# Editing a nanobody against a cyanobacterial putative restriction endonuclease domain-containing protein

Target sequence: MTQANLKIVTFADYLAYDDGTDRRYELTYGDLIEVPPESDENVLISRALDRAFSDIVGFQRVRTHQLALEVLGQPKNRFPDLTVLRPEHLEQLQALGQSAITLEMAPPLLVVEVVSSGAESRRRDYFDKRNQYEWRGIPEYWIVDPQEGRVTVLAMVEGTYTETVFNQDDTVVSPTFSQWQLTVEEMFHKIQRD

Starting nanobody, numbered sequentially like the target: QVQLVESGGGLVRPGGSLRLSCAASGSLGSNHFFGWYRQAPGKQRELVARINRSGRAMYADSVKGRFTISRDNAKNAVYLQMNSLKPEDTAVYYCNAQEPSDKYGSYWGQGTQVTVSS

Folding the sequences together gives this model.
């Protein structure tokens, strides 16, 4: 029954994989690469965004760090800091029995990444993940950058991302969620900074 | 509602070629993607190729260099040219359209069988 050298090649193989832990892995060229725990700053920003988006779409349609999102390329999956689900995802996730969106499912409506400091982290959010989320067909991708004090909104226009940058007192404009009312400063202030 | 109808499947010898077609009826948004997926018996459905509205394409590693996805926006159609076919390409091939909009998000055809055998 169990194989000592079971290959983890597909995202479905990853979802079936059980090493007895709660660790999150990105499947990269057949290797499982553990995702490190988020910083407290990331968690606080993600929670504030969760509350704000939940007020718009309902709490059941917002997920944070534990949702596995299948994407094109390598790694084959990501764990966005926040994901806004489509209504039909609720039934699909329940049927799957795991918090995951597969390539057979429609993309989520919006994904957020909160940028950690460091050149590799910034490259990942501004370039690698941007490319993957664009090809996944996600209508809207937010890069929330506390170090630079800005939010970059990438919105799908004719199948590709077009970016708009918001700073300080700007109200972030979400083409997908016109009810969004918070400024960049208000978003970061909710993390209880001095 | 969008309906997708595939055609062009069949039996072909190894090394042969087939061209799959998929026509979409109904209204698709300006951001939609077309894709081809396949499912072999006893296996999970897998992505083969995906194309955005502007004509840029991505392929599964197993088909790169052998398969070409293309689209005709005027006919609302997507095609898959399959060359150098191998027995492992045997599967039901499904056309898919994914909309970034929030209502339905994803549409599937009924599938067309491709069999690569001597």
């Amino acid at each position: 029954m169990t194989q000592a050298n079971l290959k983890i090649v597909t995202f479905a193989d990853y979802l079936a994989y059980d090493d007895g832990t709660d660790r999150r892995y990105e499947l990269t060229y057949g290797d499982l690469i553990e995702v490190p725990p988020e910083s407290d700053e990331n968690v606080l920003i993600s929670r504030a965004l969760d509350r704000a988006f939940s007020d718009i779409v309902g709490f059941q349609r917002v997920r944070t760090h534990q949702l596995a999102l299948e994407v094109l390329g390598q790694p084959k999956n990501r764990f966005p800091d926040l994901t806004v689900l489509r209504p039909e995802h609720l039934e699909q996730l329940q049927a799957l029995g795991q918090s995951a969106i597969t390539l057979e499912m429609a993309p989520p409506l919006l994904v957020v990444e909160v940028v950690s400091s460091g050149a590799e982290s910034r490259r990942r959010d501004y370039f690698d993940k941007r490319n993957q989320y664009e090809w996944r067909g996600i209508p809207e991708y937010w890069i929330v950058d506390p170090q630079e004090g800005r939010v970059t909104v990438l919105a799908m226009v004719e199948g590709t991302y077009t970016e708009t940058v918001f700073n300080q007192d700007d109200t972030v404009v979400s083409p997908t969620f016109s009810q969004w009312q918070l400024t960049v400063e208000e978003m970061f202030h909710k993390i209880q900074r001095d | 509602q969008v309906q997708l109808v595939e055609s062009g499947g069949g039996l072909v010898r190894p090394g042969g070629s087939l061209r799959l077609s998929c026509a979409a009826s109904g209204s698709l948004g300006s951001n939609h993607f077309f894709g081809w997926y396949r499912q072999a018996p006893g296996k999970q459905r897998e992505l083969v190729a995906r194309i955005n509205r502007s004509g840029r394409a991505m392929y599964a590693d197993s088909v790169k260099g052998r398969f070409t996805i293309s689209r005709d926006n005027a006919k609302n159609a997507v095609y898959l040219q399959m060359n150098s076919l191998k027995p492992e390409d045997t599967a039901v091939y499904y056309c898919n359209a994914q909309e970034p909009s929030d209502k339905y998000g994803s549409y599937w055809g009924q599938g067309t069988q491709v069999t690569v055998s001597s």

Every structure and binding effect here is computed, not measured.

## Valine in place of Ala57

Does a mutant with this CDR2 edit outperform the baseline, our starting nanobody, at binding?

Prediction: No, they perform alike.

Alanine only grazes the target's Trp135, and the larger valine does the same. The extra carbons seem to find nothing useful to cover, and Ala57 stays.

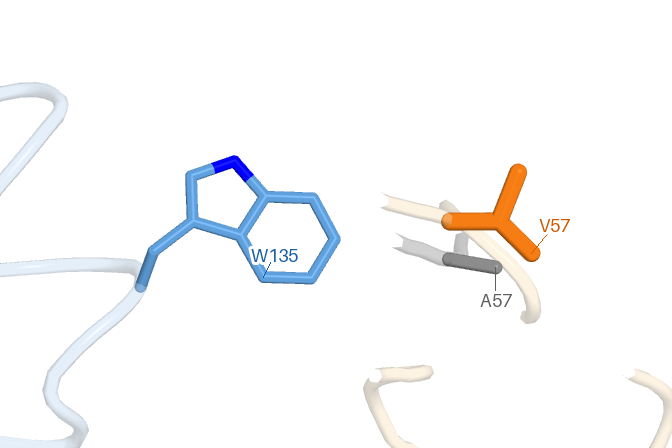
Valine in place of Ala57 near Trp135, with the old side chain gray, the new one orange and the target blue. These views use one predicted model apiece and draw its polar contacts as dashes; the text goes by what most predictions agree on, which may be fewer bonds.

## Lysine, aspartate and proline in place of Arg50, Asn52 and Arg56

How do these CDR2 edits affect the bound state?

Prediction: It is greatly destabilised.

In the baseline, Arg50 hydrogen-bonds to the backbone of the target's Trp135. Arg56 lies against that tryptophan and forms a salt bridge with the target's Glu134, while Asn52 makes only light contact. The mutant has no reliable docking position. Losing both arginines and adding a negative charge could be costly, but blame cannot be divided, and the edits are dropped.

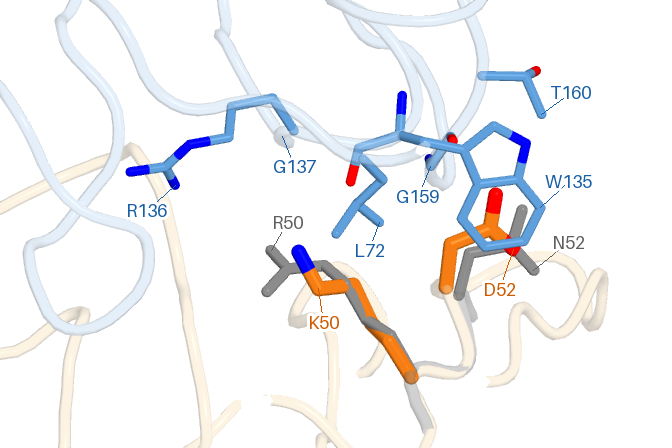
Lysine and aspartate in place of Arg50 and Asn52, laid onto the baseline pose near the target's Leu72, Trp135 and Gly159.

## Proline in place of Arg50

True or false: this mutant and the baseline bind about equally.

Prediction: False; the mutant binds far worse.

No convincing complex emerges. Proline cannot donate Arg50's hydrogen bond to the target's Trp135 backbone, and its ring may also distort the nanobody's strand. Arg50 stays.

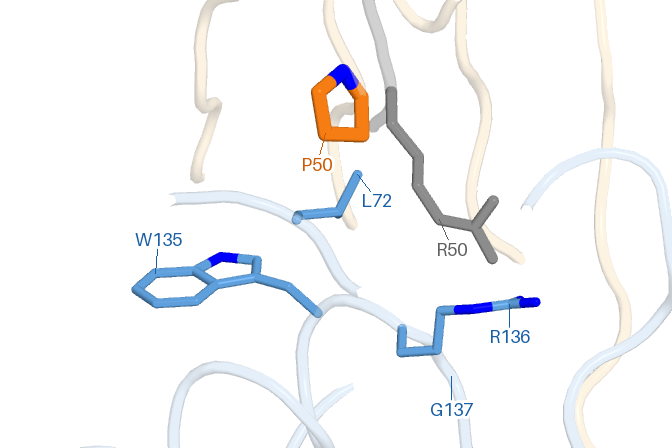
Proline in place of Arg50, beside the target's Leu72, Trp135, Arg136 and Gly137.

## Tyrosine in place of Ser54

Is this CDR2 edit beneficial, detrimental or neutral?

Prediction: Strongly detrimental.

Ser54 merely brushes the target's Glu158, yet the tyrosine mutant cannot be placed with confidence. So light a contact does not explain the loss; perhaps the ring is too bulky for this turn. Serine is kept.

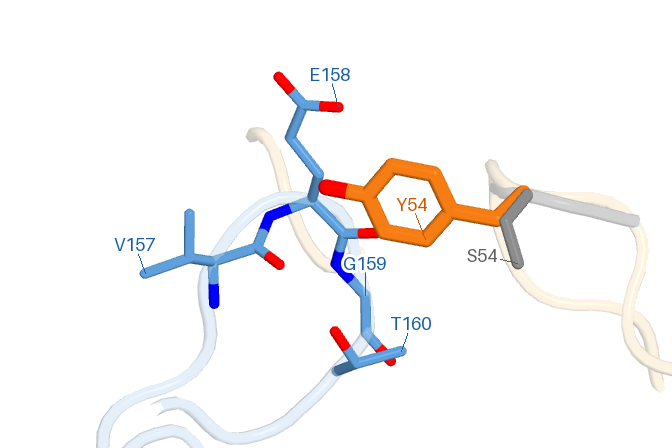
Tyrosine in place of Ser54, laid onto the baseline pose beside target residues Val157 to Thr160.

## Glutamate, tryptophan and alanine in place of Met58, Tyr104 and Gly105

Does this mutant, edited in CDR2 and CDR3, bind better than the baseline?

Prediction: No, they perform alike.

Glu58 hydrogen-bonds to the target's Trp135 but gives up methionine's packing against Leu72. Trp104 settles against the target's Met105, Ala106 and Pro107, a stretch tyrosine only skims, and Ala105 makes no lasting contact. Elsewhere, the nanobody's Arg56 gains a hydrogen bond while Asn31 and Gln98 lose bonds to the target's backbone. Gains and losses may cancel, and the baseline stands.

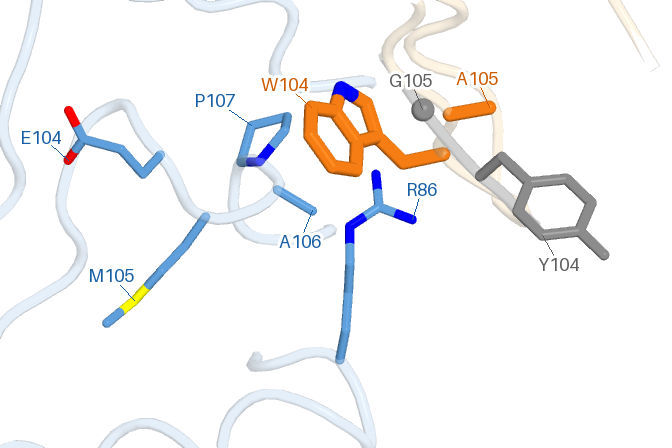
Tryptophan and alanine in place of Tyr104 and Gly105 near the target's Met105, Ala106 and Pro107, with the old binder laid onto the new pose.

## Isoleucine in place of Asp102

What does this CDR3 edit do to the bound state?

Prediction: It stabilises it.

Aspartate presses a charge against the target's nonpolar Leu109. Isoleucine sits loosely among the target's Arg86, Pro87, Leu109 and Thr176, and the nanobody's Asn31, Gln98 and Pro100 lose hydrogen bonds. The contacts alone don't explain the gain, but a hydrophobic side chain may be cheaper to shield from water here. This mutant becomes the baseline.

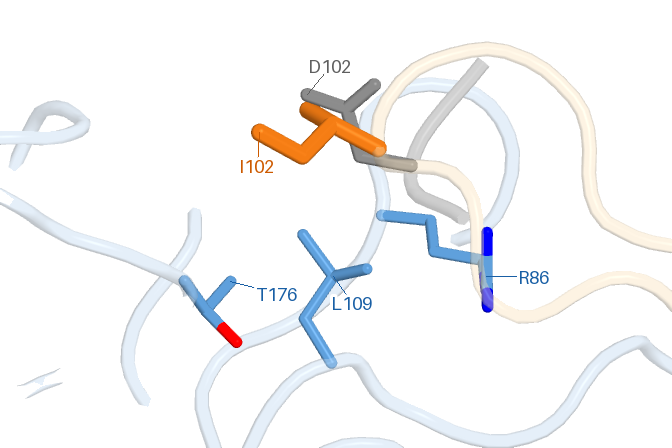
Isoleucine in place of Asp102, among the target's Arg86, Leu109 and Thr176.

## Leucine in place of Met58

True or false: this CDR2 mutant binds about as well as the baseline.

Prediction: True, about equally.

Leucine rests against the target's Leu72 and Trp135 just as methionine does. These similarly sized hydrophobic side chains appear interchangeable here, and the baseline is unchanged.

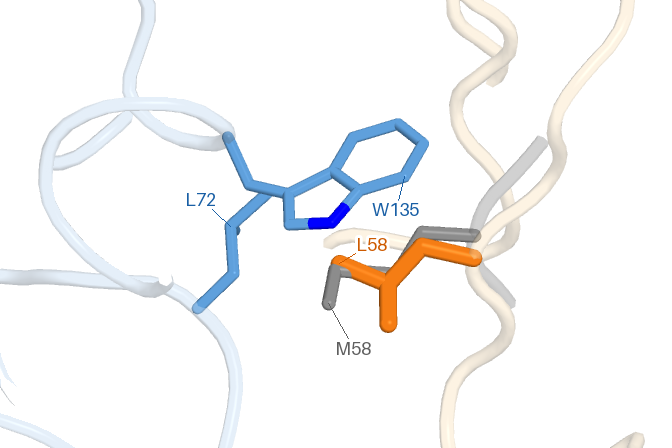
Leucine in place of Met58, next to the target's Leu72 and Trp135.

## Tyrosine, asparagine and arginine in place of Arg50, Arg56 and Glu99

Which label fits these CDR2 and CDR3 edits: beneficial, detrimental or neutral?

Prediction: Detrimental, by a wide margin.

The mutant finds no trustworthy binding mode. It removes the arginines that grip the target's Glu134 and Trp135, and puts a positive charge where Glu99 lightly meets the target's Arg86. Any of these could contribute, and none is kept.

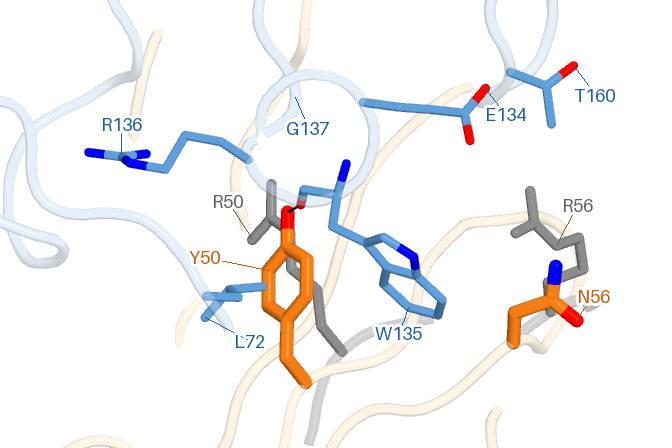
Tyrosine and asparagine in place of Arg50 and Arg56, near the target's Leu72, Glu134 and Trp135.

## Isoleucine in place of Arg56

Does this mutant outperform the baseline at binding?

Prediction: No, it underperforms.

Isoleucine still leans on the target's Trp135 but cannot form arginine's salt bridge with Glu134. Other contacts shuffle, with the framework's Gln44 and Arg45 losing their packing. The missing charge pair is a likely cause, and Arg56 stays.

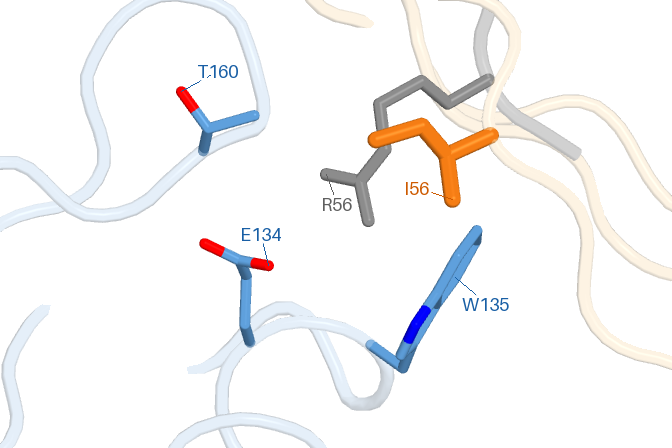
Isoleucine in place of Arg56, by the target's Glu134, Trp135 and Thr160.

## Leucine in place of Phe33

How would you characterise this CDR1 edit's impact on the bound state?

Prediction: The bound state is destabilised.

Phenylalanine nestles among the target's Trp135, Gly137, Met156 and Gly159. Leucine only skims Trp135 to Gly137, and the nanobody's Arg50 loses its hydrogen bond to Trp135. Glycines leave backbone exposed, which a broad, flat ring probably covers better than a branched chain. Phe33 is retained.

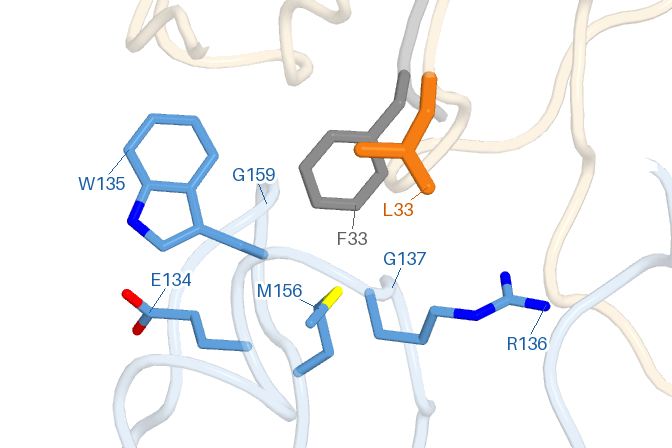
Leucine in place of Phe33, facing the target's Trp135, Gly137, Met156 and Gly159.

## Glutamine, tyrosine and serine in place of Asn31, Phe33 and Asn52

True or false: these CDR1 and CDR2 edits leave binding about the same.

Prediction: False; the mutant binds far worse.

In the baseline, Asn31 hydrogen-bonds to the target's backbone at Met156 and Glu158, while Phe33 and Asn52 both meet Gly159. The mutant's placement is too uncertain to read. A longer amide or an added ring hydroxyl might spoil a close fit, but no edit is isolated, and all are discarded.

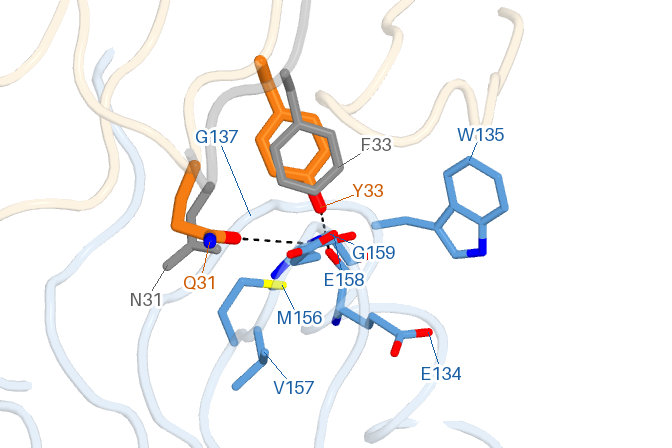
Glutamine and tyrosine in place of Asn31 and Phe33, near the target's Trp135 and Met156 to Gly159.

## Lysine, leucine and valine in place of Asn52, Met58 and Pro100

Are these CDR2 and CDR3 edits beneficial, detrimental or neutral?

Prediction: Beneficial.

Asn52 just rests against the target's Gly159. The longer lysine hydrogen-bonds to that glycine's backbone, lies along Trp135 and forms a salt bridge with Glu134, which the nanobody's Arg56 relinquishes. Leu58 keeps methionine's contacts, and Val100 meets the target's Met156 where proline met Pro139.

Leu58 made little difference alone, so the gain probably involves Lys52, Val100 or both. All three edits enter the baseline.

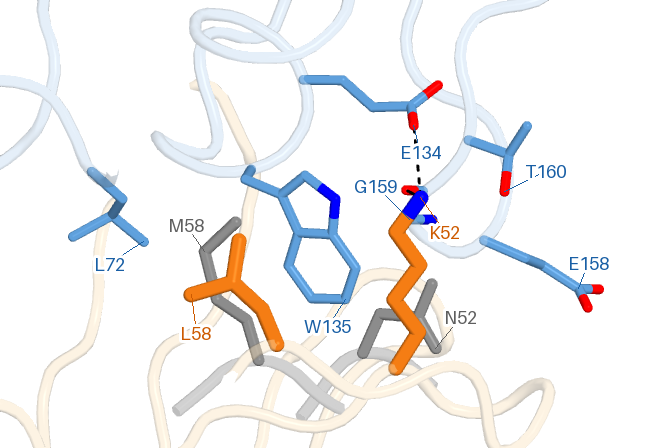
Lysine and leucine in place of Asn52 and Met58, with the target's Leu72, Glu134, Trp135 and Gly159.

## Glycine in place of Ser101

Does this CDR3 mutant bind better than the baseline?

Prediction: Yes, it outperforms.

Both residues hydrogen-bond to the target's Arg86 through their backbone, so serine's side chain is not needed for that. The nanobody's Val100 loses its contact with the target's Met156, and no new contact accounts for the gain. Glycine may simply let the loop settle more easily. The edit is carried forward.

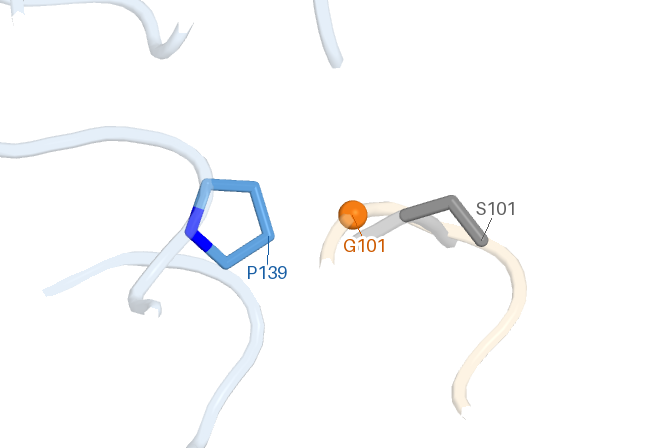
Glycine in place of Ser101, near the target's Pro139.

## Valine in place of Ile51

What effect does this CDR2 edit have on the bound state?

Prediction: It is essentially unaltered.

Either side chain only grazes the target's Trp135, suggesting that this position contributes little directly. The neighbouring Arg50 loses contact with the target's Leu72 at no clear cost. Ile51 stays.

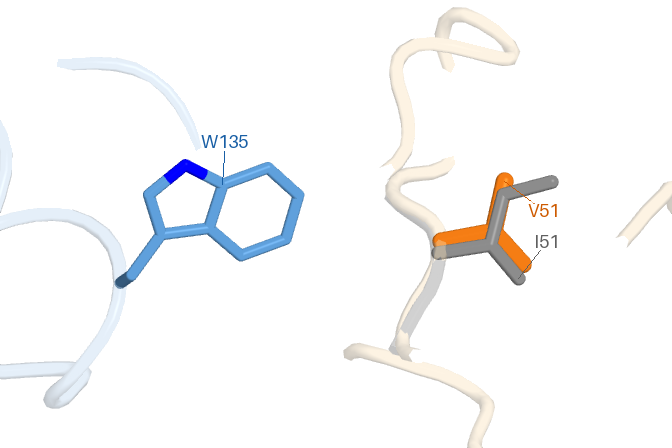
Valine in place of Ile51, near the target's Trp135.

## Methionine in place of Tyr104

True or false: this CDR3 mutant and the baseline bind about equally.

Prediction: False; the mutant binds far worse.

Tyrosine now lies against the target's Ala106 and Pro107, whereas methionine only brushes Arg86, Glu88 and Ala106. Aromatic rings stack well on proline, and the earlier tryptophan covers this same patch, so a ring seems to be what matters. Tyr104 is kept.

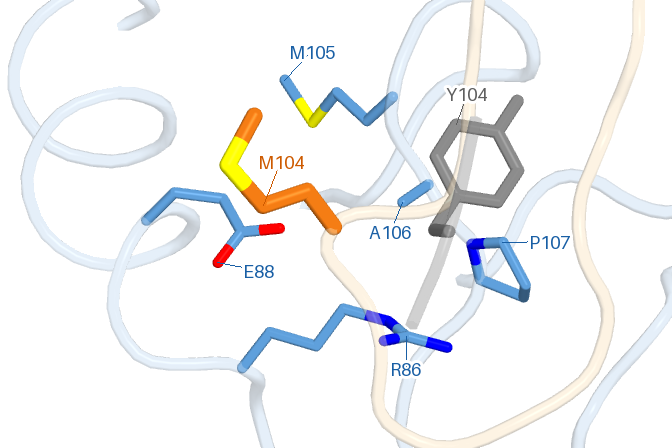
Methionine in place of Tyr104, near the target's Arg86, Glu88, Ala106 and Pro107.

## Leucine in place of Arg53

Would you call this CDR2 edit beneficial, detrimental or neutral?

Prediction: Neutral.

Despite their opposite charges, Arg53 hardly engages the target's Glu158, so there seems little to lose. Leucine fits more closely against that glutamate without a clear benefit, and the baseline holds.

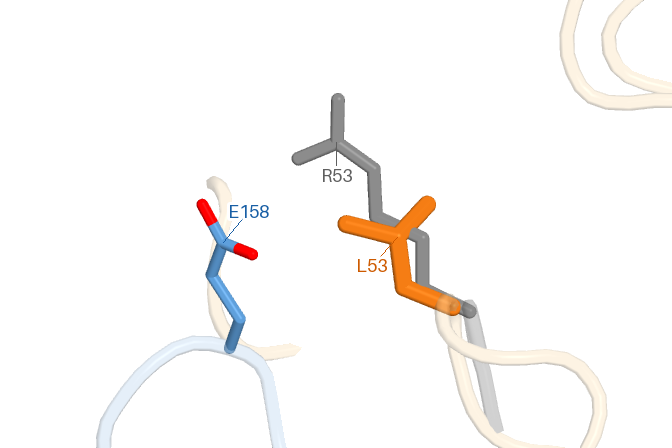
Leucine in place of Arg53, beside the target's Glu158.

## Threonine, methionine and leucine in place of Ile51, Gly101 and Lys103

Does this mutant, edited in CDR2 and CDR3, outperform the baseline at binding?

Prediction: No, they perform alike.

Thr51 remains peripheral. Met101 trades glycine's hydrogen bond to the target's Arg86 for packing against Pro139. The nanobody's Leu103 reaches the target's Pro87 and Leu109, where lysine only skimmed Arg86. The framework gains contacts too, but Phe33 and Arg50 lose their packing against the target's Trp135. Improvements in one area may be offset in the other, and the edits are not adopted.

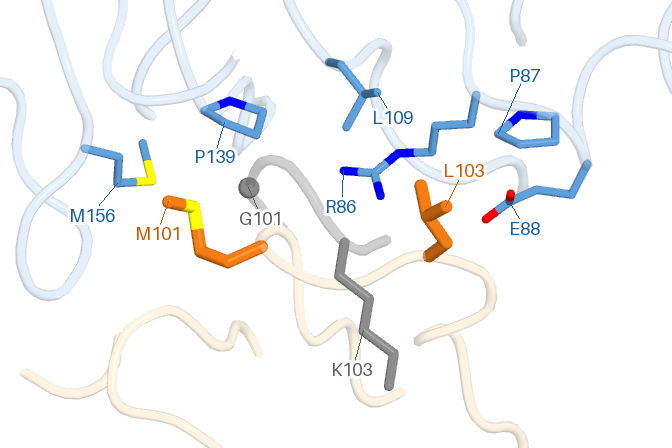
Methionine and leucine in place of Gly101 and Lys103 near the target's Pro87, Leu109 and Pro139, with the old binder laid onto the new pose.

## The final design and what the target wants

The best design carries Lys52, Leu58, Val100, Gly101 and Ile102. It is predicted, with a confidently modelled interface, to bind far better than the starting nanobody.

Final sequence: QVQLVESGGGLVRPGGSLRLSCAASGSLGSNHFFGWYRQAPGKQRELVARIKRSGRALYADSVKGRFTISRDNAKNAVYLQMNSLKPEDTAVYYCNAQEVGIKYGSYWGQGTQVTVSS

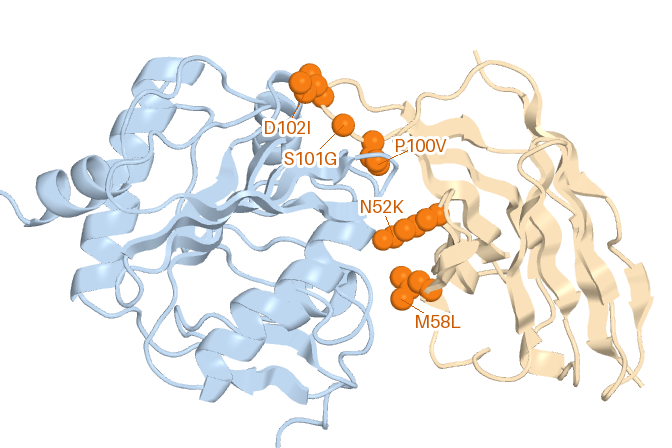
The final complex, with the target pale blue, the binder pale orange and the side chains that differ from the start as orange spheres.

The predictions favor a binder that surrounds the target's Trp135. That means phenylalanine at 33, arginine at 50 to reach the tryptophan's backbone, and leucine or methionine at 58, which joins the framework's Leu47 against the target's Leu72. They also favor a long, positive side chain paired with the target's Glu134, first Arg56 and finally Lys52. Nearby, Asn31 supplies hydrogen bonds to the target's backbone at Met156, Glu158 and Gly159.

In CDR3, they favor an aromatic ring at 104 over the target's Ala106 and Pro107, glycine over serine at 101, and isoleucine over aspartate at 102. The backbones of those last two residues hydrogen-bond to the target's Arg86. Positions 51, 53 and 57 tolerate the substitutions tried but offer no clear gain.

The predictions argue against proline at 50, a bulky ring at 54, trading the rings at 33 or 104 for aliphatic chains, and leaving the target's Glu134 without a positive partner.